# Designing a minibinder for a hydrogenase maturation protease

The target is the hydrogenase maturation protease from *Acidihalobacter*.

Target sequence: MTRLAILGIGSPFGGDRIAWILVERLRRSRFAPAHDVIVETLDRPGPALLERLQCVERAILVDAVAGGCEPAAWYAEDTFARFASPLSGHAIGLAETLDLGRALGDLPALELLGLRLRADGTADPHACTAGLRLLIRRLRSLSR

Starting binder: MKKKKKLKRKLKKLNKIIIKFKKYLRELIKSGGNSEEDKYDIENLKEIIKIVESKIEKLKKKM

Folding the sequences together gives this model.
């Protein structure tokens, strides 16, 4: 039984909500994944993220990134750290949390969907739509 | 019987991480921590540090 989690990682502040908006749109869409797929929003990287990563075989992490050439794109884990701001003025980011997860135990297969922030920290106006299209395409591929 | 070298490397990595996270916590507290955003980050980081400390203690007992 392969378990998949789709985790929108964000915060209530500024453009950091964009991953939550995407996940909520997925839930309301006719493309919502099956009941055996975890679909959650998480408030910043932290203990809940670490727990979910221990419980699944694959995780799709949706998060905001500073920079990038597209409103949304798939990122390799090592390039994701270069684009995502680990701190919007705060203690730890996704890259540090994933490093900790590796040190604590095995991580699942990870896929990173990055949603572009503009220079002023607001979400790219096309990021959610572009990200949702990429995510739905990937989910259809995984269900085959 | 002899593969404690891997365990020592894991402990060193975790010790580096805990030092870094404790530094972040001290800096966040010094900056005032007055906003709800900062208060949440402080609590979140405290919980992560507890998780790391617990793991370090478990690994030390295997040595």
């Amino acid at each position: 039984m392969t378990r998949l989690a789709i985790l929108g990682i964000g915060s209530p502040f500024g453009g950091d909500r964009i991953a939550w908006i995407l996940v909520e749109r997925l839930r309301r869409s006719r493309f919502a994944p099956a009941h055996d797929v975890i679909v959650e929003t998480l408030d910043r990287p932290g203990p809940a993220l670490l727990e979910r990563l221990q419980c699944v075989e694959r995780a799709i992490l949706v998060d905001a990134v500073a920079g990038g050439c597209e409103p949304a794109a798939w990122y390799a884990e090592d390039t994701f750290a270069r684009f995502a701001s680990p701190l919007s003025g705060h203690a730890i980011g996704l890259a540090e949390t994933l490093d900790l997860g590796r040190a604590l135990g095995d991580l699942p297969a990870l896929e990173l969907l990055g949603l572009r922030l503009r220079a002023d920290g607001t979400a790219d106006p096309h990021a959610c739509t572009a990200g949702l299209r990429l995510l739905i395409r990937r989910l259809r591929s995984l269900s085959r | 019987m002899k593969k404690k070298k891997k365990l020592k490397r894991k402990l060193k990595k975790l010790n580096k991480i805990i030092i870094k996270f404790k530094k972040y916590l001290r800096e966040l507290i010094k900056s005032g921590g007055n906003s709800e955003e900062d208060k949440y980050d402080i609590e979140n980081l405290k919980e992560i540090i507890k998780i790391v400390e617990s793991k370090i203690e478990k690994l030390k007992k295997k040595m």

Every structure described here, and every gain, loss or lack of change, is a computational estimate rather than a measurement.

## Mutant 1

What happens when the starting binder receives Glu37→Asn and Asn44→Asp, both in helix 2?

The mutant is disfavored by the calculation. Originally, Glu37 rests against target Phe13 and hydrogen-bonds through its backbone to target Arg44, while Asn44 hydrogen-bonds to the backbone of target Pro45. Aspartate cannot donate a side-chain hydrogen bond as asparagine can, which may matter, but the mutant has no reliable placement to inspect. The starting binder remains the current lead.

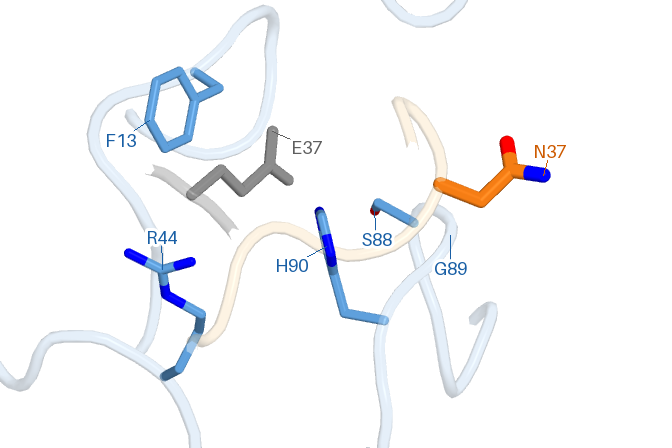
Glu37→Asn is overlaid on the earlier pose, with the old side chain gray, the new one orange, and target residues including Phe13, Arg44 and His90 blue. The close-ups each come from a single predicted structure, whose polar contacts are dashed; the description keeps to bonds found in a majority of the models.

## Mutant 2

How does the binder fare with Lys10→Val in helix 1 and Lys55→Ala in helix 2?

The calculation disfavors the pair. In the current lead, Lys10 only grazes target Ala103 and Leu104, whereas Lys55 lies against that leucine. Alanine probably lacks the reach of lysine's long hydrocarbon stem, although the mutant's position is too uncertain to confirm this.

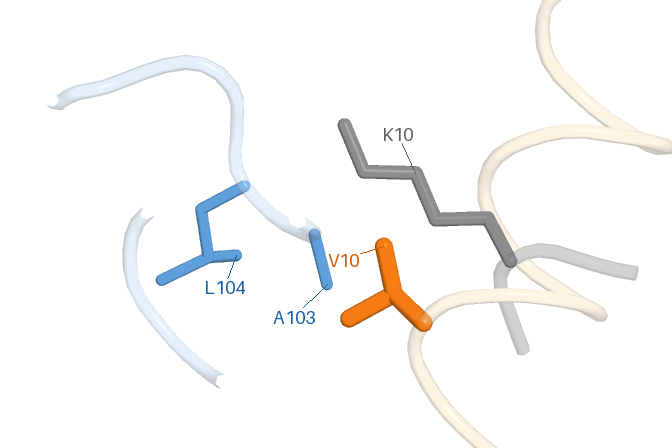
Lys10→Val is shown with target Ala103 and Leu104.

## Mutant 3

What is the effect of combining Asn44→Asp with Ile48→Ala in helix 2?

This combination is disfavored. Asp44 gives up the hydrogen bond to the backbone of target Pro45 and only skims that region. Ile48 covers target Gly46, Pro47 and Ile92, but Ala48 reaches just the proline. Either the missing bond or the thinner hydrophobic packing could be responsible.

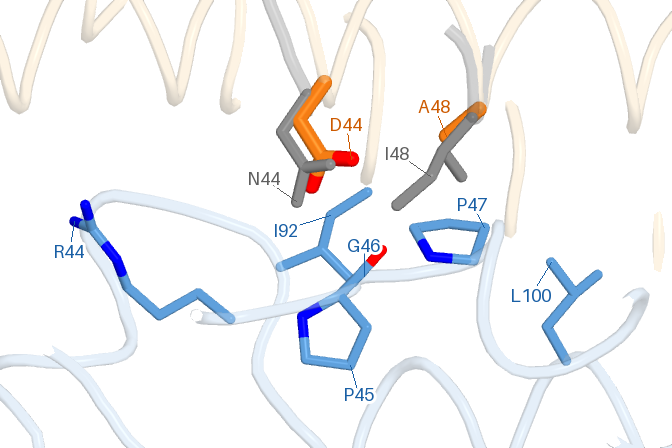
Ile48→Ala and Asn44→Asp appear with target Arg44, Pro45, Gly46, Pro47, Ile92 and Leu100.

## Mutant 4

What follows from Lys10→Ala and Lys20→Arg in helix 1?

The calculation disfavors this mutant relative to the current lead. Both lysines are peripheral, with Lys10 brushing target Ala103 and Leu104 and Lys20 brushing target Glu96. The mutant cannot be placed with confidence, a result these faint contacts do not explain.

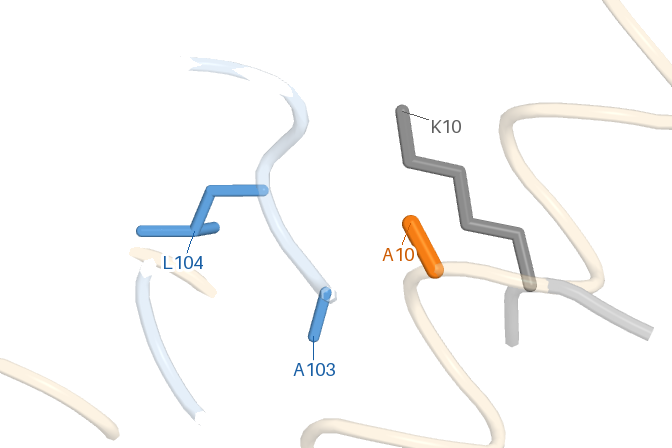
Lys10→Ala is drawn beside target Ala103 and Leu104.

## Mutant 5

How do Glu37→Asn and Ile51→Met in helix 2 affect the design?

They leave it about level with the current lead and are not kept. Asn37 still lies against target Phe13 and hydrogen-bonds to target Arg44, so an amide can take over much of the glutamate's role. The longer Met51 retains isoleucine's contact with target Pro47 and adds target Leu50. Meanwhile, binder Ile48 loses target Ile92, perhaps offsetting that addition.

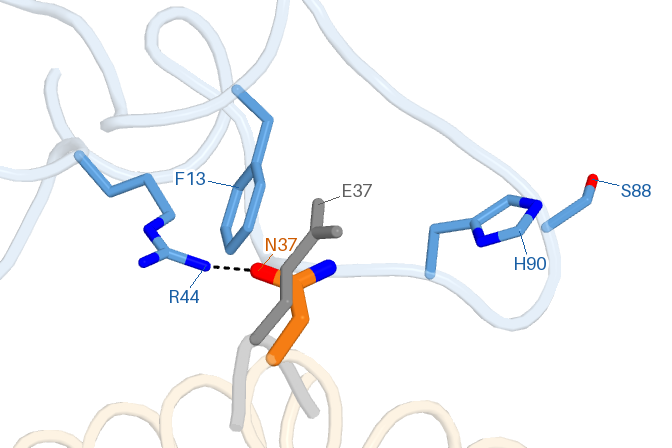
Glu37→Asn is shown among target Phe13, Arg44, Ser88 and His90.

## Mutant 6

What does the calculation make of Ile17→Phe and Tyr24→Arg in helix 1?

It strongly favors them, and this mutant becomes the current lead. Where Ile17 meets only target Leu100, the broad ring of Phe17 spreads across Asp99, Leu100 and Ala103 on a target helix. Position 24 trades tyrosine's packing against target Ala91 and Ile92 for a salt bridge from arginine to target Glu96.

Binder Lys20 also pairs with that glutamate, and Ile51 gains target Leu104. Binder Asn44 exchanges its hydrogen bond to target Pro45 for contact with target Pro47. Wider packing and better charge pairing are both plausible causes, and neither substitution can be credited alone.

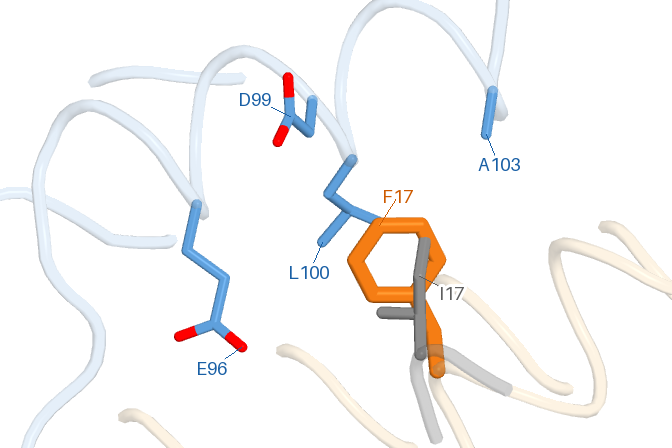
Ile17→Phe appears with target Glu96, Asp99, Leu100 and Ala103.

## Mutant 7

With Phe17 and Arg24 carried forward, what comes of Glu47→Leu and Lys55→Ile in helix 2?

The pair is strongly disfavored. In the current lead, Glu47 sits against target Pro47, and Lys55 both touches target Leu104 and hydrogen-bonds to its backbone. An isoleucine side chain cannot supply that bond. This is one possible cause, but the mutant has no dependable bound arrangement, and Leu47 may contribute too.

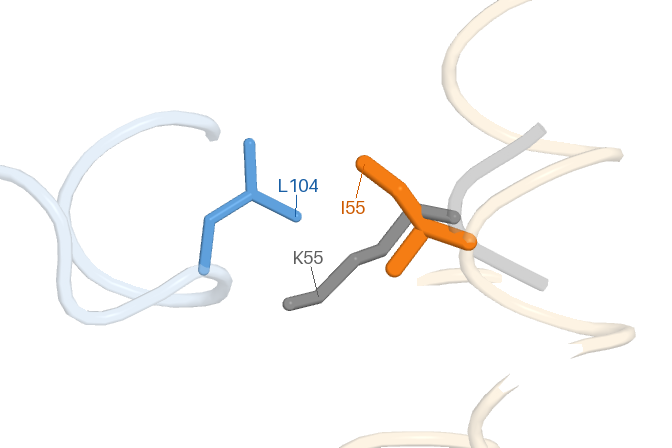
Lys55→Ile is drawn with target Leu104.

## Mutant 8

Where do Lys10→Phe and Phe21→Ser in helix 1 leave the binder?

The calculation disfavors it by a wide margin. Lys10 has only glancing contact with target Ala103 and Leu104, but Phe21 nestles against target Ile92, Glu96 and Leu100. Replacing that ring with a small polar serine probably leaves a gap. No trustworthy complex emerges, however, and the effect of the bulky Phe10 cannot be separated out.

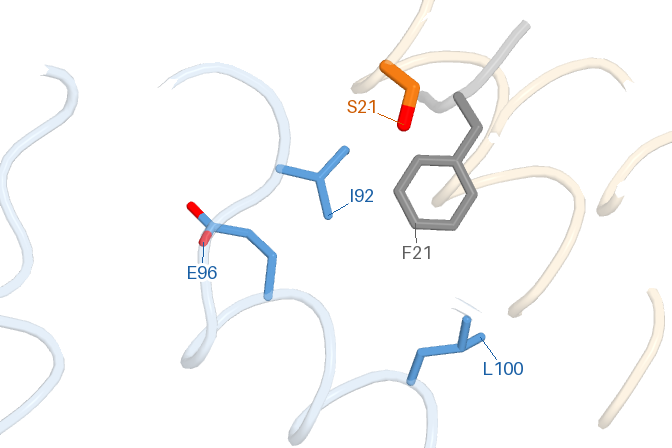
Phe21→Ser is shown with target Ile92, Glu96 and Leu100.

## Mutant 9

What happens when Asn44→Asp accompanies Val52→Ile in helix 2?

The mutant is favored by the calculation and becomes the current lead. Binder Asp44 keeps asparagine's contact with target Pro47 and uses its new negative charge to form a salt bridge with target Arg44. Ile52, slightly larger than valine, still meets target Leu100, which binder Ile48 now reaches as well.

Some contacts lapse: Phe21 leaves target Leu100, Glu37 leaves target Phe13, and Tyr40 loses its hydrogen bond to the backbone of target Asp43. Because Asn44→Asp also occurs in the disfavored mutants 1 and 3, any benefit it brings may depend on the surrounding residues.

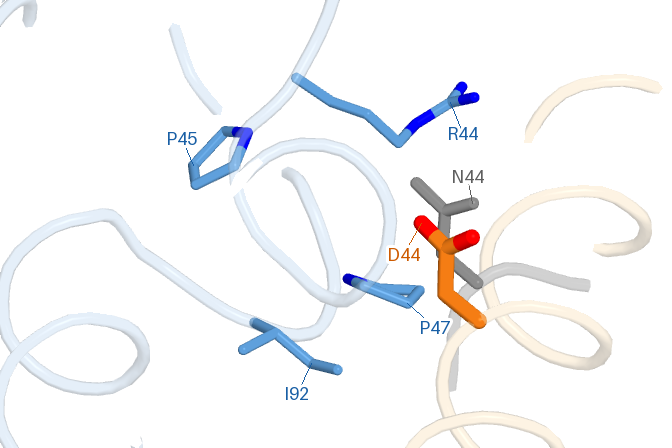
Binder Asn44→Asp appears with target Arg44, Pro45, Pro47 and Ile92.

## Mutant 10

With Asp44 and Ile52 retained, how do Asp38→Thr and Ile51→Met in helix 2 perform?

The calculation is essentially indifferent, so the current lead stands. Neither residue at position 38 makes lasting contact with the target. Met51 keeps target Leu104 and adds target Pro47 and Leu50. Binder Phe21 gains target Ile92 and Leu100, while binder Leu45 loses that isoleucine. Extra contacts do not necessarily mean stronger predicted binding.

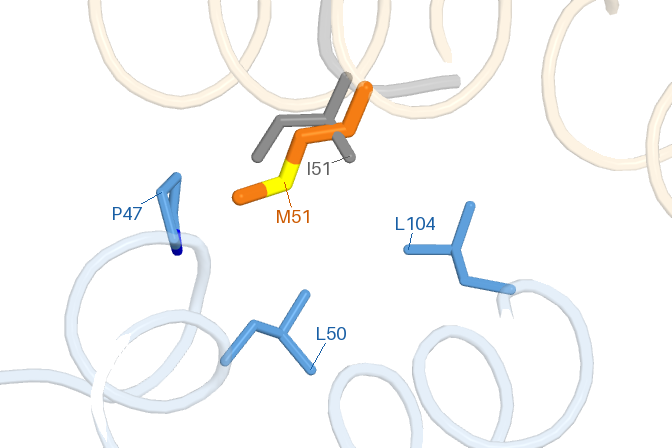
Ile51→Met is shown with target Pro47, Leu50 and Leu104.

## Mutant 11

What results from Lys10→Ile in helix 1 together with Asp44→Phe in helix 2?

This mutant is heavily disfavored. Position 10 stays marginal, near target Ala103 and Leu104. Phe44 forfeits the salt bridge to target Arg44 and lies against target Gly46, Pro47, Ile92, Gly93 and Glu96, and the binder shifts.

Binder Lys20 and Arg24 both lose their salt bridges to target Glu96, and Leu14 leaves target Ala103. New contacts, including a salt bridge from Lys55 to target Asp106, evidently do not compensate. The ring seems to find room at the expense of the existing charge pairs.

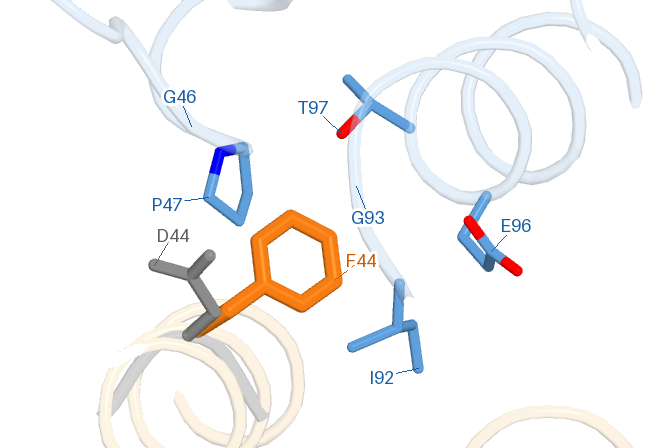
Asp44→Phe is shown with the old binder overlaid on the new pose, near target Gly46, Pro47, Ile92, Gly93, Glu96 and Thr97.

## Mutant 12

How does the design respond to Arg24→Ala in helix 1 and Glu47→Gln in helix 2?

The calculation disfavors the change. Arg24 forms a salt bridge with target Glu96 and a hydrogen bond to the backbone of target Ala91, whereas Ala24 makes no persistent contact. Gln47 preserves glutamate's contact with target Pro47, so losing the arginine is the likelier cause. Added packing elsewhere, against target Phe13 and Ile92, does not make up the difference.

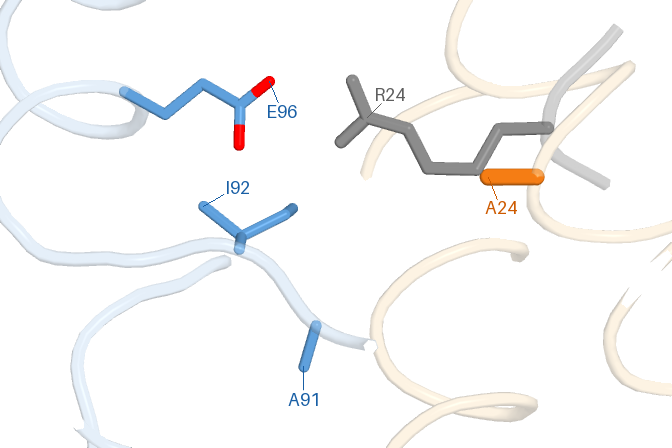
Arg24→Ala is drawn with target Ala91, Ile92 and Glu96.

## Mutant 13

What do Glu37→Asn and Tyr40→Ala in helix 2 do together?

Their effect is roughly neutral, and neither is adopted. Glu37 forms a salt bridge with target Arg44, and Tyr40 leans on the same residue, but their replacements hardly reach it. Binder Arg24 picks up packing against target Ala91. The lost contacts appear dispensable, perhaps because binder Asp44 is still available to partner the target arginine.

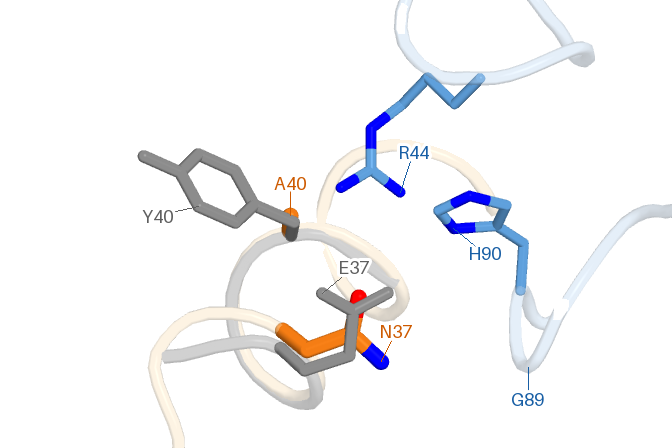
Glu37→Asn and Tyr40→Ala appear with target Arg44, Gly89 and His90.

## Mutant 14

What is the outcome of Leu14→Ile and Phe17→Ala in helix 1?

The calculation sharply disfavors this pair. Leu14 touches target Ala103, and Phe17 spans target Asp99, Leu100 and Ala103. Once both are replaced, the binder has no convincing position on the target. Alanine's methyl group cannot cover the same surface as a ring, which is a likely explanation, though the altered branching at position 14 could also matter.

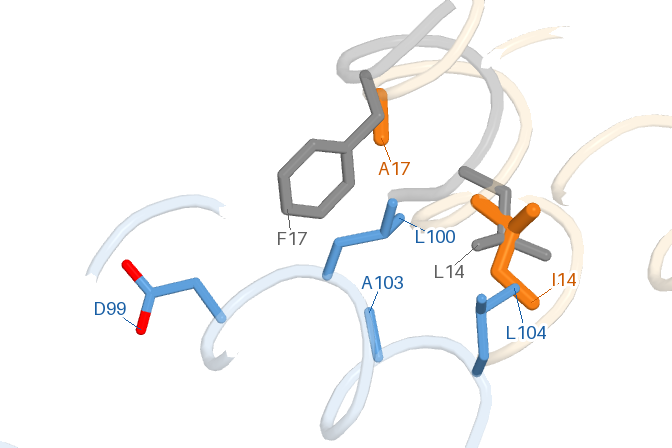
Phe17→Ala and Leu14→Ile are shown with target Asp99, Leu100, Ala103 and Leu104.

## Mutant 15

How does a binder with Lys20→Asp in helix 1 and Glu37→Ile in helix 2 compare with the current lead?

It is disfavored. Lys20's salt bridge to target Glu96 gives way to neighboring negative charges, and Ile37 drops out of steady contact where glutamate pairs with target Arg44. Since mutant 13 tolerates losing the latter bridge, repulsion at position 20 is the more plausible cause.

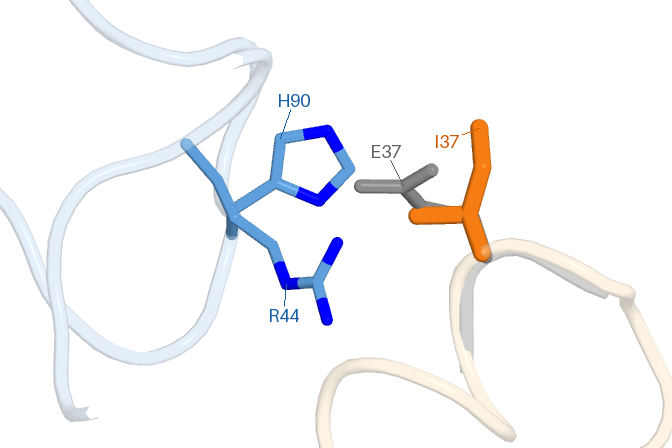
Glu37→Ile is drawn with target Arg44 and His90.

## Mutant 16

What happens with Lys20→Arg in helix 1 and Ile51→Met in helix 2?

The mutant is neither favored nor disfavored, and the current lead is retained. Arg20 conserves the positive charge and the salt bridge to target Glu96. Met51 meets target Pro47 and Leu50 in place of target Leu104, while contact with target Ile92 passes from binder Leu45 to Phe21. These look like exchanges of comparable interactions.

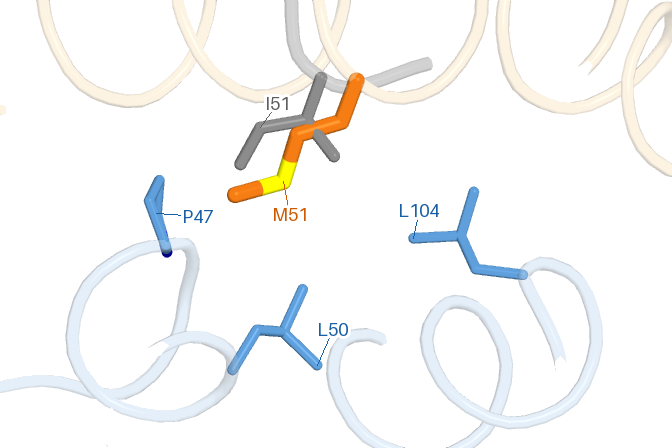
Ile51→Met appears alongside target Pro47, Leu50 and Leu104.

## Mutant 17

How are Tyr40→Phe and Lys55→Gln in helix 2 judged?

They are disfavored by the calculation. Phe40 makes lighter contact with target Arg44 than tyrosine does. Gln55 stays against target Leu104 but lacks lysine's hydrogen bond to its backbone, although binder Lys10 now bonds there.

Elsewhere, binder Asp44 loses its salt bridge to target Arg44, Ile48 loses target Leu100, and Phe21 replaces Leu45 against target Ile92. The cost may therefore be spread across the interface.

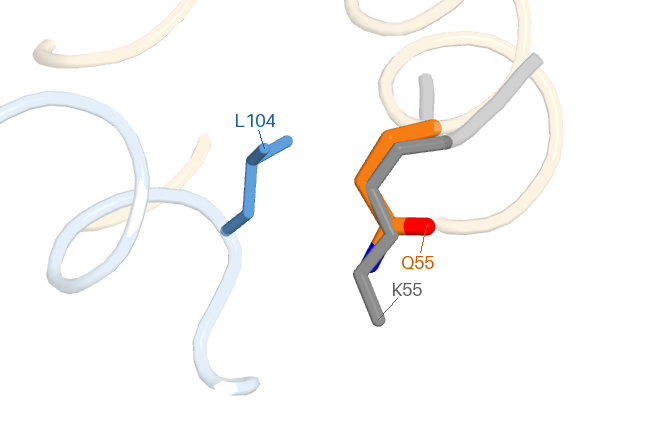
Lys55→Gln is shown beside target Leu104.

## Mutant 18

What follows from Lys20→Ile in helix 1 and Tyr40→Lys in helix 2?

The calculation finds little difference, so neither is carried forward. Ile20 surrenders the salt bridge to target Glu96 and scarcely reaches it. Lys40 gains a bridge to target Asp43 and still lies against target Arg44, which brings like charges together. Binder Phe21 gains target Ile92, while Phe17 loses target Ala103. These gains and losses may roughly cancel.

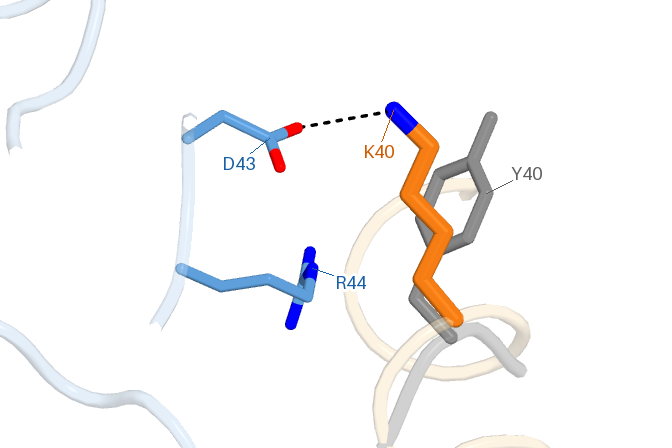
Tyr40→Lys is drawn with target Asp43 and Arg44.

## What this target wants from a binder

The best design overall is mutant 9, which carries Ile17→Phe, Tyr24→Arg, Asn44→Asp and Val52→Ile. It is strongly favored over the starting binder, and its interface is predicted with confidence.

Final sequence: MKKKKKLKRKLKKLNKFIIKFKKRLRELIKSGGNSEEDKYDIEDLKEIIKIIESKIEKLKKKM

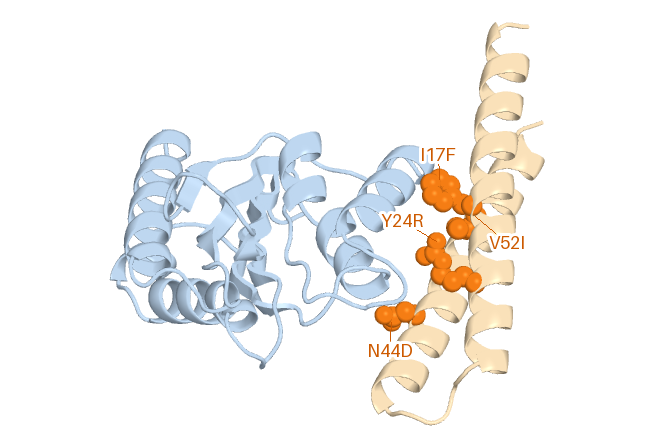
The whole final complex shows the target in pale blue and the binder in pale orange, with side chains that differ from the start as orange spheres.

The predictions favor broad nonpolar coverage of the target helix bearing Leu100, Ala103 and Leu104, extending to target Pro47 and Ile92. The binder supplies this with an aromatic ring at position 17 and aliphatic side chains at 14, 45, 48, 51 and 52. Position 51 accepts methionine about as well as isoleucine.

Around that patch, they favor complementary polar groups. Binder Arg24 pairs with target Glu96, against which the ring of Phe21 also rests. Binder Asp44 pairs with target Arg44, and Lys55 reaches the backbone of target Leu104. Position 20 can pair with target Glu96 through lysine or arginine, though that bridge appears expendable. Positions 37, 38 and 40 tolerate some substitutions.

The predictions argue against small side chains at binder positions 17, 21, 24 and 48, an acid at 20, a bulky ring at 44, and replacing Lys55. Because every mutant changes two residues, each of these single-position preferences remains an inference.